Client: The target is a CAP domain-containing protein from Nioella: MRFQIVSLLAAALMTAGCMGSTTAPSATRAVPVSAPLGSHGGVVAMLNQQRSSAGLAPVSRSQQLDRVAMTHAQDQMQGGFFGHRGSNGSNVHARMQMAGYDACLSAENIAMGQTSEAAVMGDWMASSGHRANILHPRAEQVGFARAGEHWVMVLARPC

The starting minibinder has 84 residues: MWRVRYPALAAGFFAEEDPERQREWERKAEEGRALLRRLLREAGFSEEAMRGIFIDTIDGTVLFGDEEHARRFARFIEEWERRQ

In silico complex, binder last:
């Protein structure tokens, strides 16, 4: 059975011919990570603008969830890895519990290499899975951090 | 950084209230990661080169620090898919 490719980063399709030696469709799949969203303001303001446009309630920033995000961003930076599993085997839910946050819903978005919050939000919103976490109707709180090139956003609903 | 997406191997992570479903997502993510790493090897990337290549399992994205490496993998995936 053939797999369907649904979400391609073909952002350069209209500009591929102007970008130098690109001659094949495969060149349009290699896209720079830094695709700025163009919004100015904190990441929570940008996130809540996206949620408002989708008819969703805003989320509030949580200091506990910021620490959860920072700990994982630092773990990835120090360990030289990129993934949702922490160096201790933890997932985002377990990291929330370790921080004293009792989550009844947990989600995590990670990114690497963007140089601004607008760029990372743009990349996440262009990805259906990452966008689904940001637009989850039951999410109530958010945490966000950057360590080195690593970006972490966590979304949660407290129990 | 440059990215190449192969959504067919995305694990897809939705916010979960059920620990069993989150563990199922994690298993799917590890299967997708393993397959993407195999495809990188088949595309000619050495183990040393792959230490600088990262995988986001939510959307099946492979992240490269080198544009030509990203273009090479994108071409490989197109050709590989045609042979399936």
């Amino acid at each position: 059975m053939r797999f369907q490719i649904v979400s391609l980063l073909a952002a350069a399709l209209m500009t591929a011919g102007c970008m130098g030696s690109t001659t094949a469709p495969s060149a349009t799949r290699a896209v720079p990570v830094s695709a700025p969203l163009g919004s100015h303001g904190g990441v929570v303001a940008m996130l809540n603008q996206q949620r408002s446009s989708a008819g969703l309630a805003p989320v509030s920033r949580s200091q506990q969830l910021d620490r959860v995000a920072m700990t994982h961003a630092q773990d990835q930076m120090q360990g030289g890895f990129f993934g949702h599993r922490g160096s201790n085997g933890s997932n985002v839910h377990a990291r929330m519990q370790m921080a004293g946050y009792d989550a009844c819903l947990s989600a995590e978005n990670i990114a690497m290499g963007q140089t601004s919050e607008a760029a990372v939000m743009g990349d996440w919103m262009a990805s259906s899975g990452h966008r689904a976490n940001i637009l989850h109707p039951r999410a109530e709180q958010v945490g966000f951090a950057r360590a080195g090139e690593h970006w972490v956003m966590v979304l949660a609903r407290p129990c | 950084m440059w990215r190449v997406r192969y959504p067919a191997l995305a694990a897809g992570f939705f916010a979960e209230e059920d620990p069993e479903r989150q563990r199922e997502w994690e298993r799917k993510a590890e299967e997708g990661r393993a397959l993407l790493r195999r495809l990188l090897r088949e595309a000619g990337f050495s183990e040393e080169a792959m230490r600088g290549i990262f995988i986001d399992t939510i959307d099946g994205t492979v992240l490269f620090g080198d544009e030509e490496h990203a273009r090479r993998f994108a071409r490989f995936i197109e050709e590989w898919e045609r042979r399936q």

Where does it sit?

Consultant: Binder loop 13–17 runs along target L105–A107, A132 and N133. Binder positions 54–63 meet target F82, M112 and H130, while the binder's first strand and last helix reach the target's N-terminal region. All structures and outcomes here are computed from modelled interfaces, not measured.

Client: The start is our reference. What about F to N at position 13 with A to M at position 15? F13 touches target A107; A15 touches target L105 and H136, and its backbone hydrogen-bonds to N133.

Consultant: A predicted gain, so this design becomes the reference. Binder N13 rests against target G129 and A132, while M15 keeps the H136 contact. Neither swap can be credited alone.

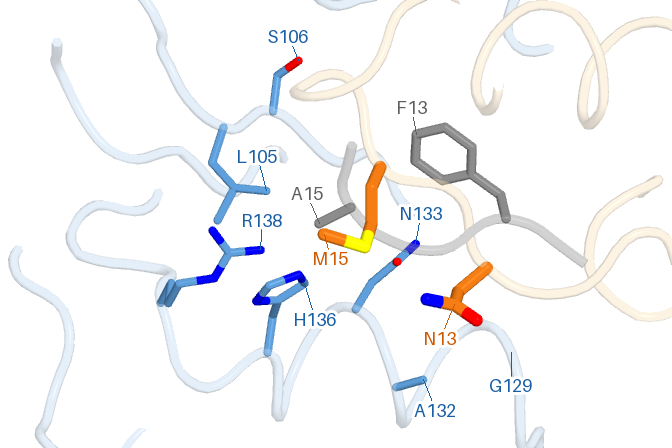
Binder swaps F to N at position 13 and A to M at position 15, old side chains gray and new orange, with target G129, A132 and H136 in blue. These views use one predicted model apiece and draw its polar contacts as dashes; some don't hold up in repeat predictions, and the text doesn't count them.

Client: And N to Q at position 13, against target G129 and A132?

Consultant: Predicted affinity is much lower. Glutamine only grazes target G129 and N133. The amide is unchanged, so the extra methylene probably spoils a close fit.

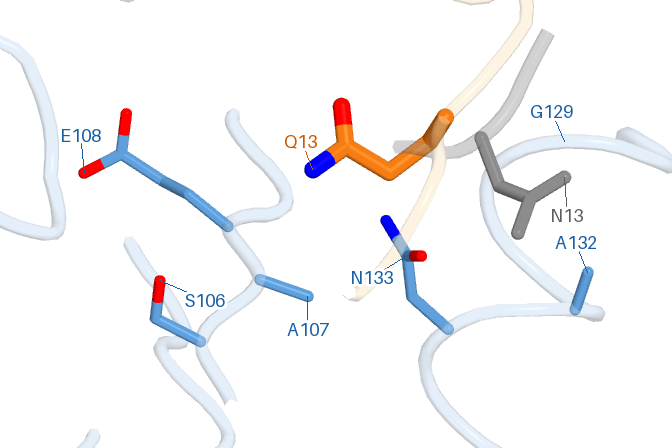
N to Q at position 13, with target G129, A132 and N133.

Client: What of F to T at position 14? That ring lies against target V92, A107 and E108.

Consultant: The swap is predicted to improve binding and joins the reference. Threonine touches target H84 and hydrogen-bonds to the E108 backbone and to N133, which its own backbone also bonds. A small hydroxyl side chain seems to satisfy polar groups that a phenyl ring cannot.

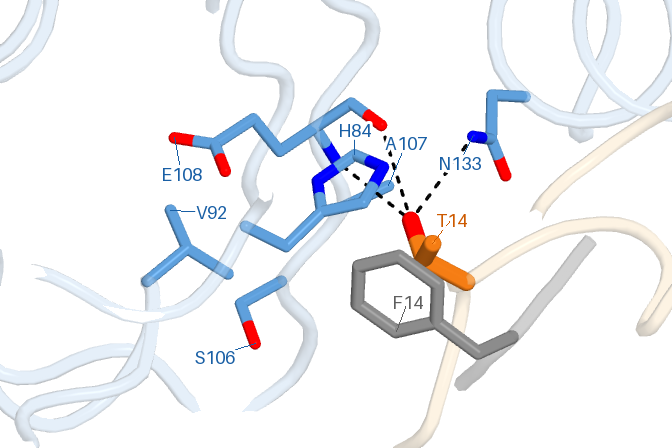
F to T at position 14, with target H84, E108 and N133.

Client: R to Q at position 3, with A to E at position 74? R3, on the first strand, forms a salt bridge with target D123; helical A74 has no steady partner.

Consultant: This design is predicted to be harmful. Glutamine hardly reaches target D123, and glutamate finds no partner. Losing arginine may matter, but the effects aren't separated.

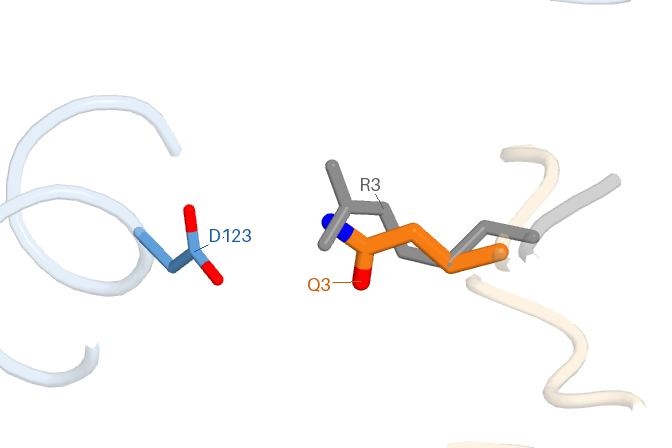
R to Q at position 3, with target D123 and the old binder overlaid on the new pose.

Client: M to A at position 15, with E to Y at position 16? M15 contacts target L105, A107, N133 and H136; E16 only brushes target L105 and S106.

Consultant: A large predicted gain, and both swaps carry forward. Alanine keeps the backbone hydrogen bond to target N133 and the H136 contact, while tyrosine pairs backbone to backbone with target S106. The loop may sit better along that strand, through either swap or both.

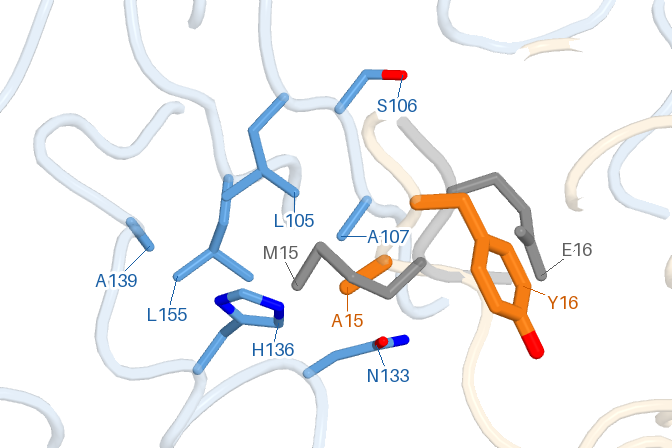
M to A at position 15 and E to Y at position 16, with target S106, N133 and H136.

Client: How about G to T at position 12, a loop residue just grazing target G129?

Consultant: That is predicted to impair binding severely. Threonine makes no lasting contact, binder N13 leaves target G129 and A132, and binder T14 loses its bond to target E108. The loop may need a shape that glycine adopts more easily.

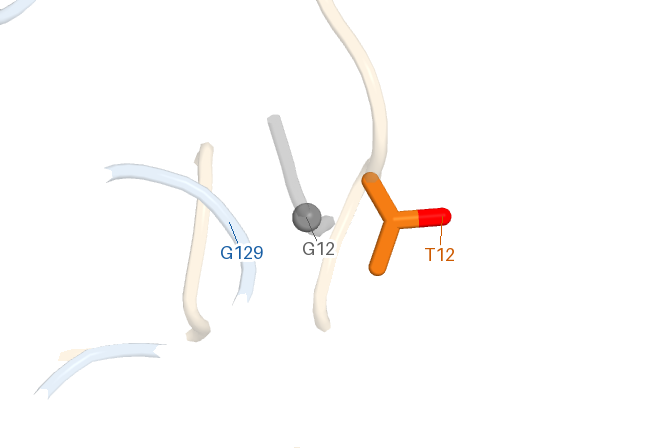
G to T at position 12, with target G129.

Client: And R to G at position 3? Arginine touches target F3 as well as pairing with D123.

Consultant: Predicted affinity is lower. The binder shifts, glycine bonds to the backbone of target V31, and binder A15 loses its bond to target N133. Arginine's reach and polar tip probably help position the strand.

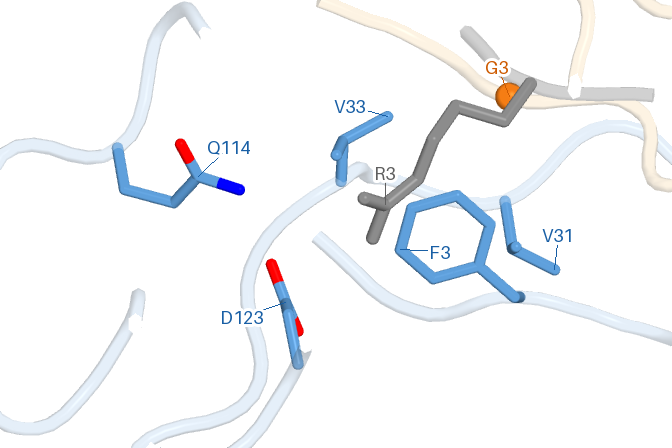
R to G at position 3, with target F3, V31 and D123.

Client: F to G at position 54, with L to G at position 63? Both strand residues lean on target F82, and F54 also covers target F81 and M112.

Consultant: The predicted loss is large. The glycines scarcely reach that patch, and binder T14 and A15 lose their bonds to target N133. Lost hydrophobic burial is a likely cause, and glycine may also loosen the strands.

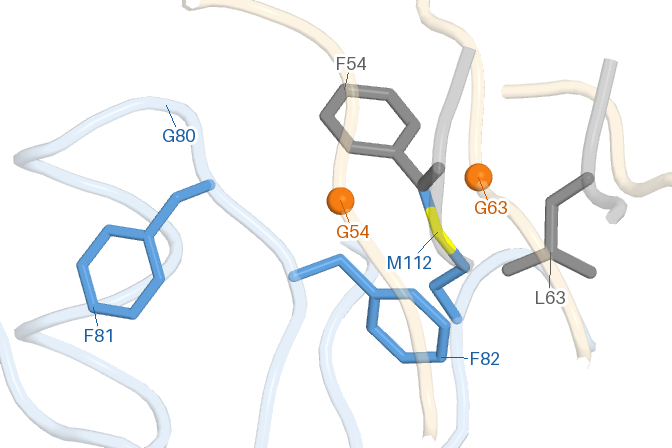
F to G at position 54 and L to G at position 63, with target F81, F82 and M112.

Client: What about W to Q at position 2, which lies against target Q4?

Consultant: It is predicted to be harmless, and the reference stands. Glutamine has no steady contact, so the ring looks dispensable. Binder R3 trades target D123 for a bond to the M112 backbone, suggesting that salt bridge is replaceable.

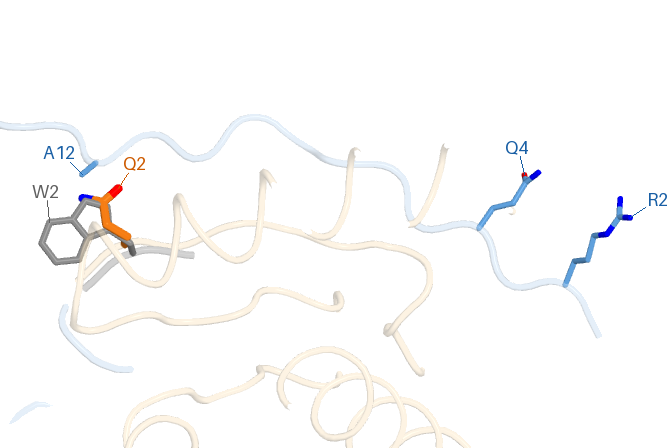
W to Q at position 2, with target R2, Q4 and A12.

Client: T to P at position 57, with E to L at position 81? T57 brushes target H84; E81, on the last helix, has no stable contact.

Consultant: Together they are predicted to be very harmful. Proline rests on target H84 and leucine finds no partner, so contacts don't explain it. Proline might strain the loop between binder D56 and I58.

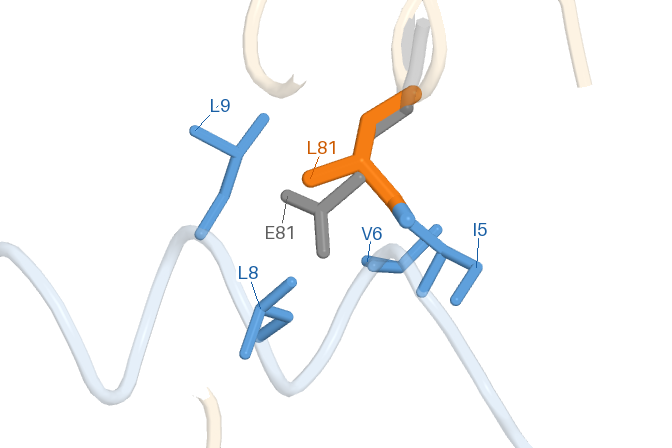
E to L at position 81, with target I5, V6, L8 and L9 and the old binder overlaid on the new pose.

Client: And E to K at position 81, that same unengaged glutamate?

Consultant: Predicted affinity is about unchanged, so the reference keeps E81. Lysine is also unengaged, which probably explains why reversing the charge matters little.

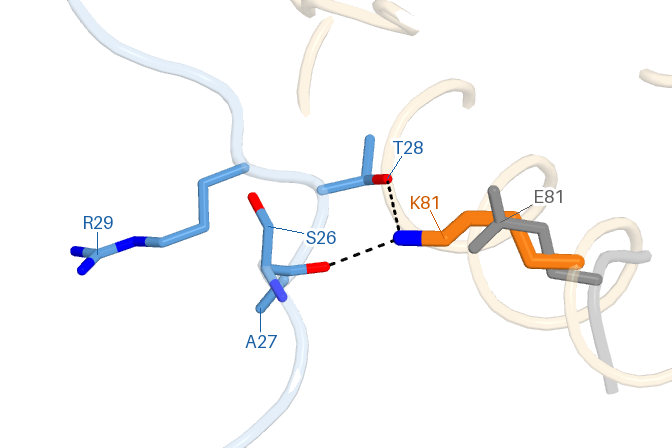
E to K at position 81, with target S26 through R29.

Client: E to Y at position 30, with A to Y at position 74? E30, on the first helix, forms a salt bridge with target R85; A74 grazes target V6.

Consultant: A predicted loss. Binder Y30 has no steady partner, while Y74 lies along target A27, T28 and R29. That new packing may not repay the missing charge pair.

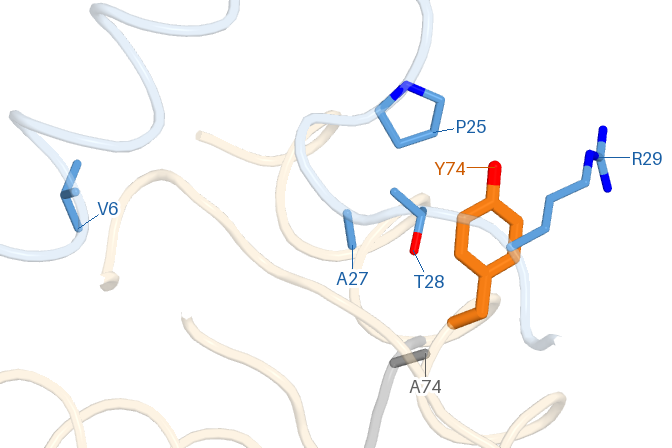
A to Y at position 74, with target A27, T28 and R29.

Client: Y to M at position 16, with I to V at position 58? Y16 has its backbone bond to target S106; loop residue I58 nestles against target H84, G129 and H130.

Consultant: The pair is predicted to impair binding. Those contacts all persist, leaving the cause unclear, though the smaller valine may fill the space less well.

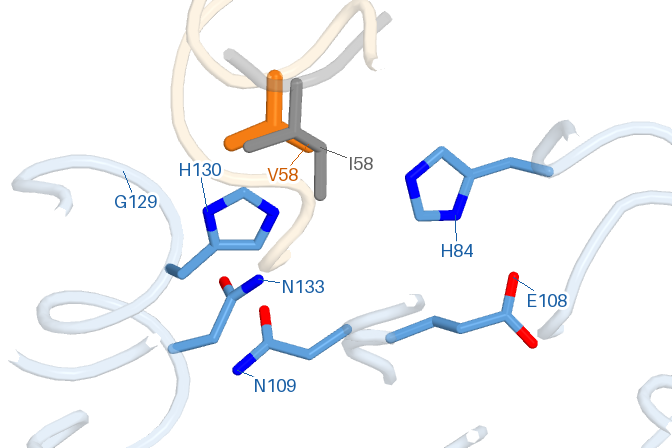
I to V at position 58, with target H84, G129 and H130.

Client: W to H at position 2, with Y to I at position 16? The old residues meet target Q4 and S106, respectively.

Consultant: This design is predicted to be harmless, leaving the reference as is. Histidine makes no steady contact, and isoleucine retains the bond to target S106. Because that bond uses the backbone, an aromatic side chain seems unnecessary.

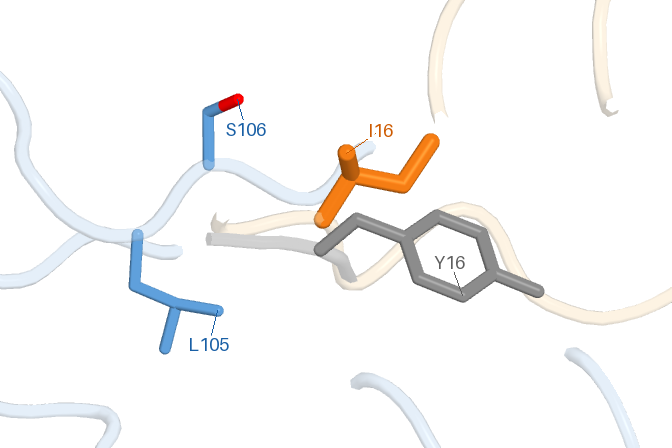
Y to I at position 16, with target L105 and S106.

Client: Y to G at position 16, with I to N at position 58? Again, Y16 bonds to target S106, and I58 meets target H84, G129 and H130.

Consultant: Predicted affinity is far lower. Glycine keeps the backbone bond, but asparagine loses target H84 and binder A15 loses target H136. A polar residue may suit that packing site poorly, and glycine may slacken its loop.

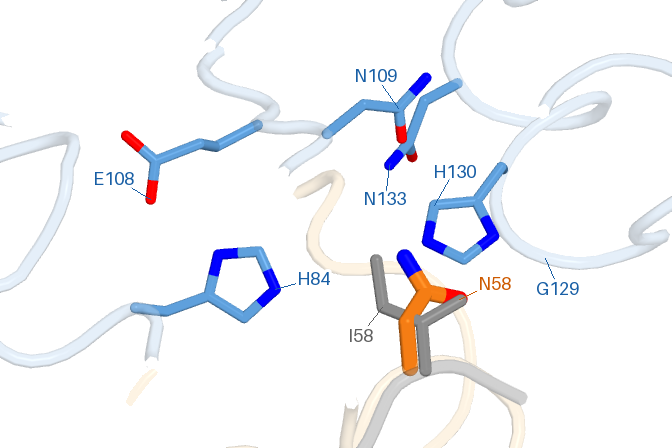
I to N at position 58, with target H84, G129 and H130.

Client: Which design comes out best?

Consultant: The one with F to N at position 13, F to T at position 14 and E to Y at position 16. Its interface is confidently modelled, and predicted affinity is far higher than at the start: MWRVRYPALAAGNTAYEDPERQREWERKAEEGRALLRRLLREAGFSEEAMRGIFIDTIDGTVLFGDEEHARRFARFIEEWERRQ

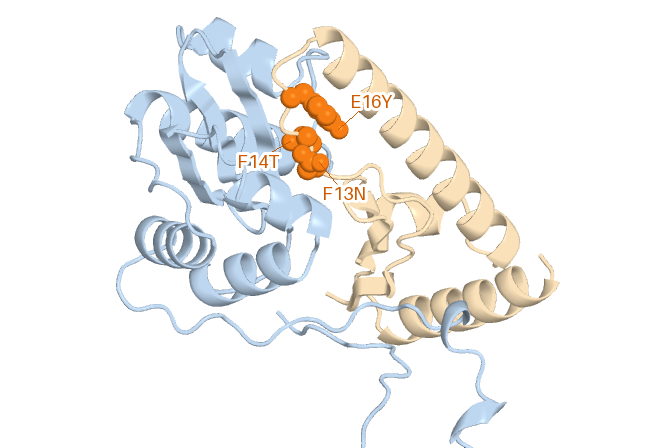
The whole final complex, target pale blue and binder pale orange, with side chains that differ from the start as orange spheres.

Client: So what does this target want?

Consultant: The predictions favor a binder loop with glycine at 12, short polar N13 and T14 near target G129 and N133, and A15 beside tyrosine or isoleucine at 16, whose backbone pairs with target S106. They favor hydrophobic bulk at binder 54 and 63 over target F82, isoleucine at 58 against target H84, and arginine at 3. The best design also pairs binder E30 with target R85 and binder E17 with target R138 and R157, though E17 is never varied.

Binder positions 2 and 81 look more tolerant. The predictions argue against enlarging 12 or 13 and, on the evidence of paired swaps only, against stripping 54 and 63, proline at 57, or a smaller or polar residue at 58.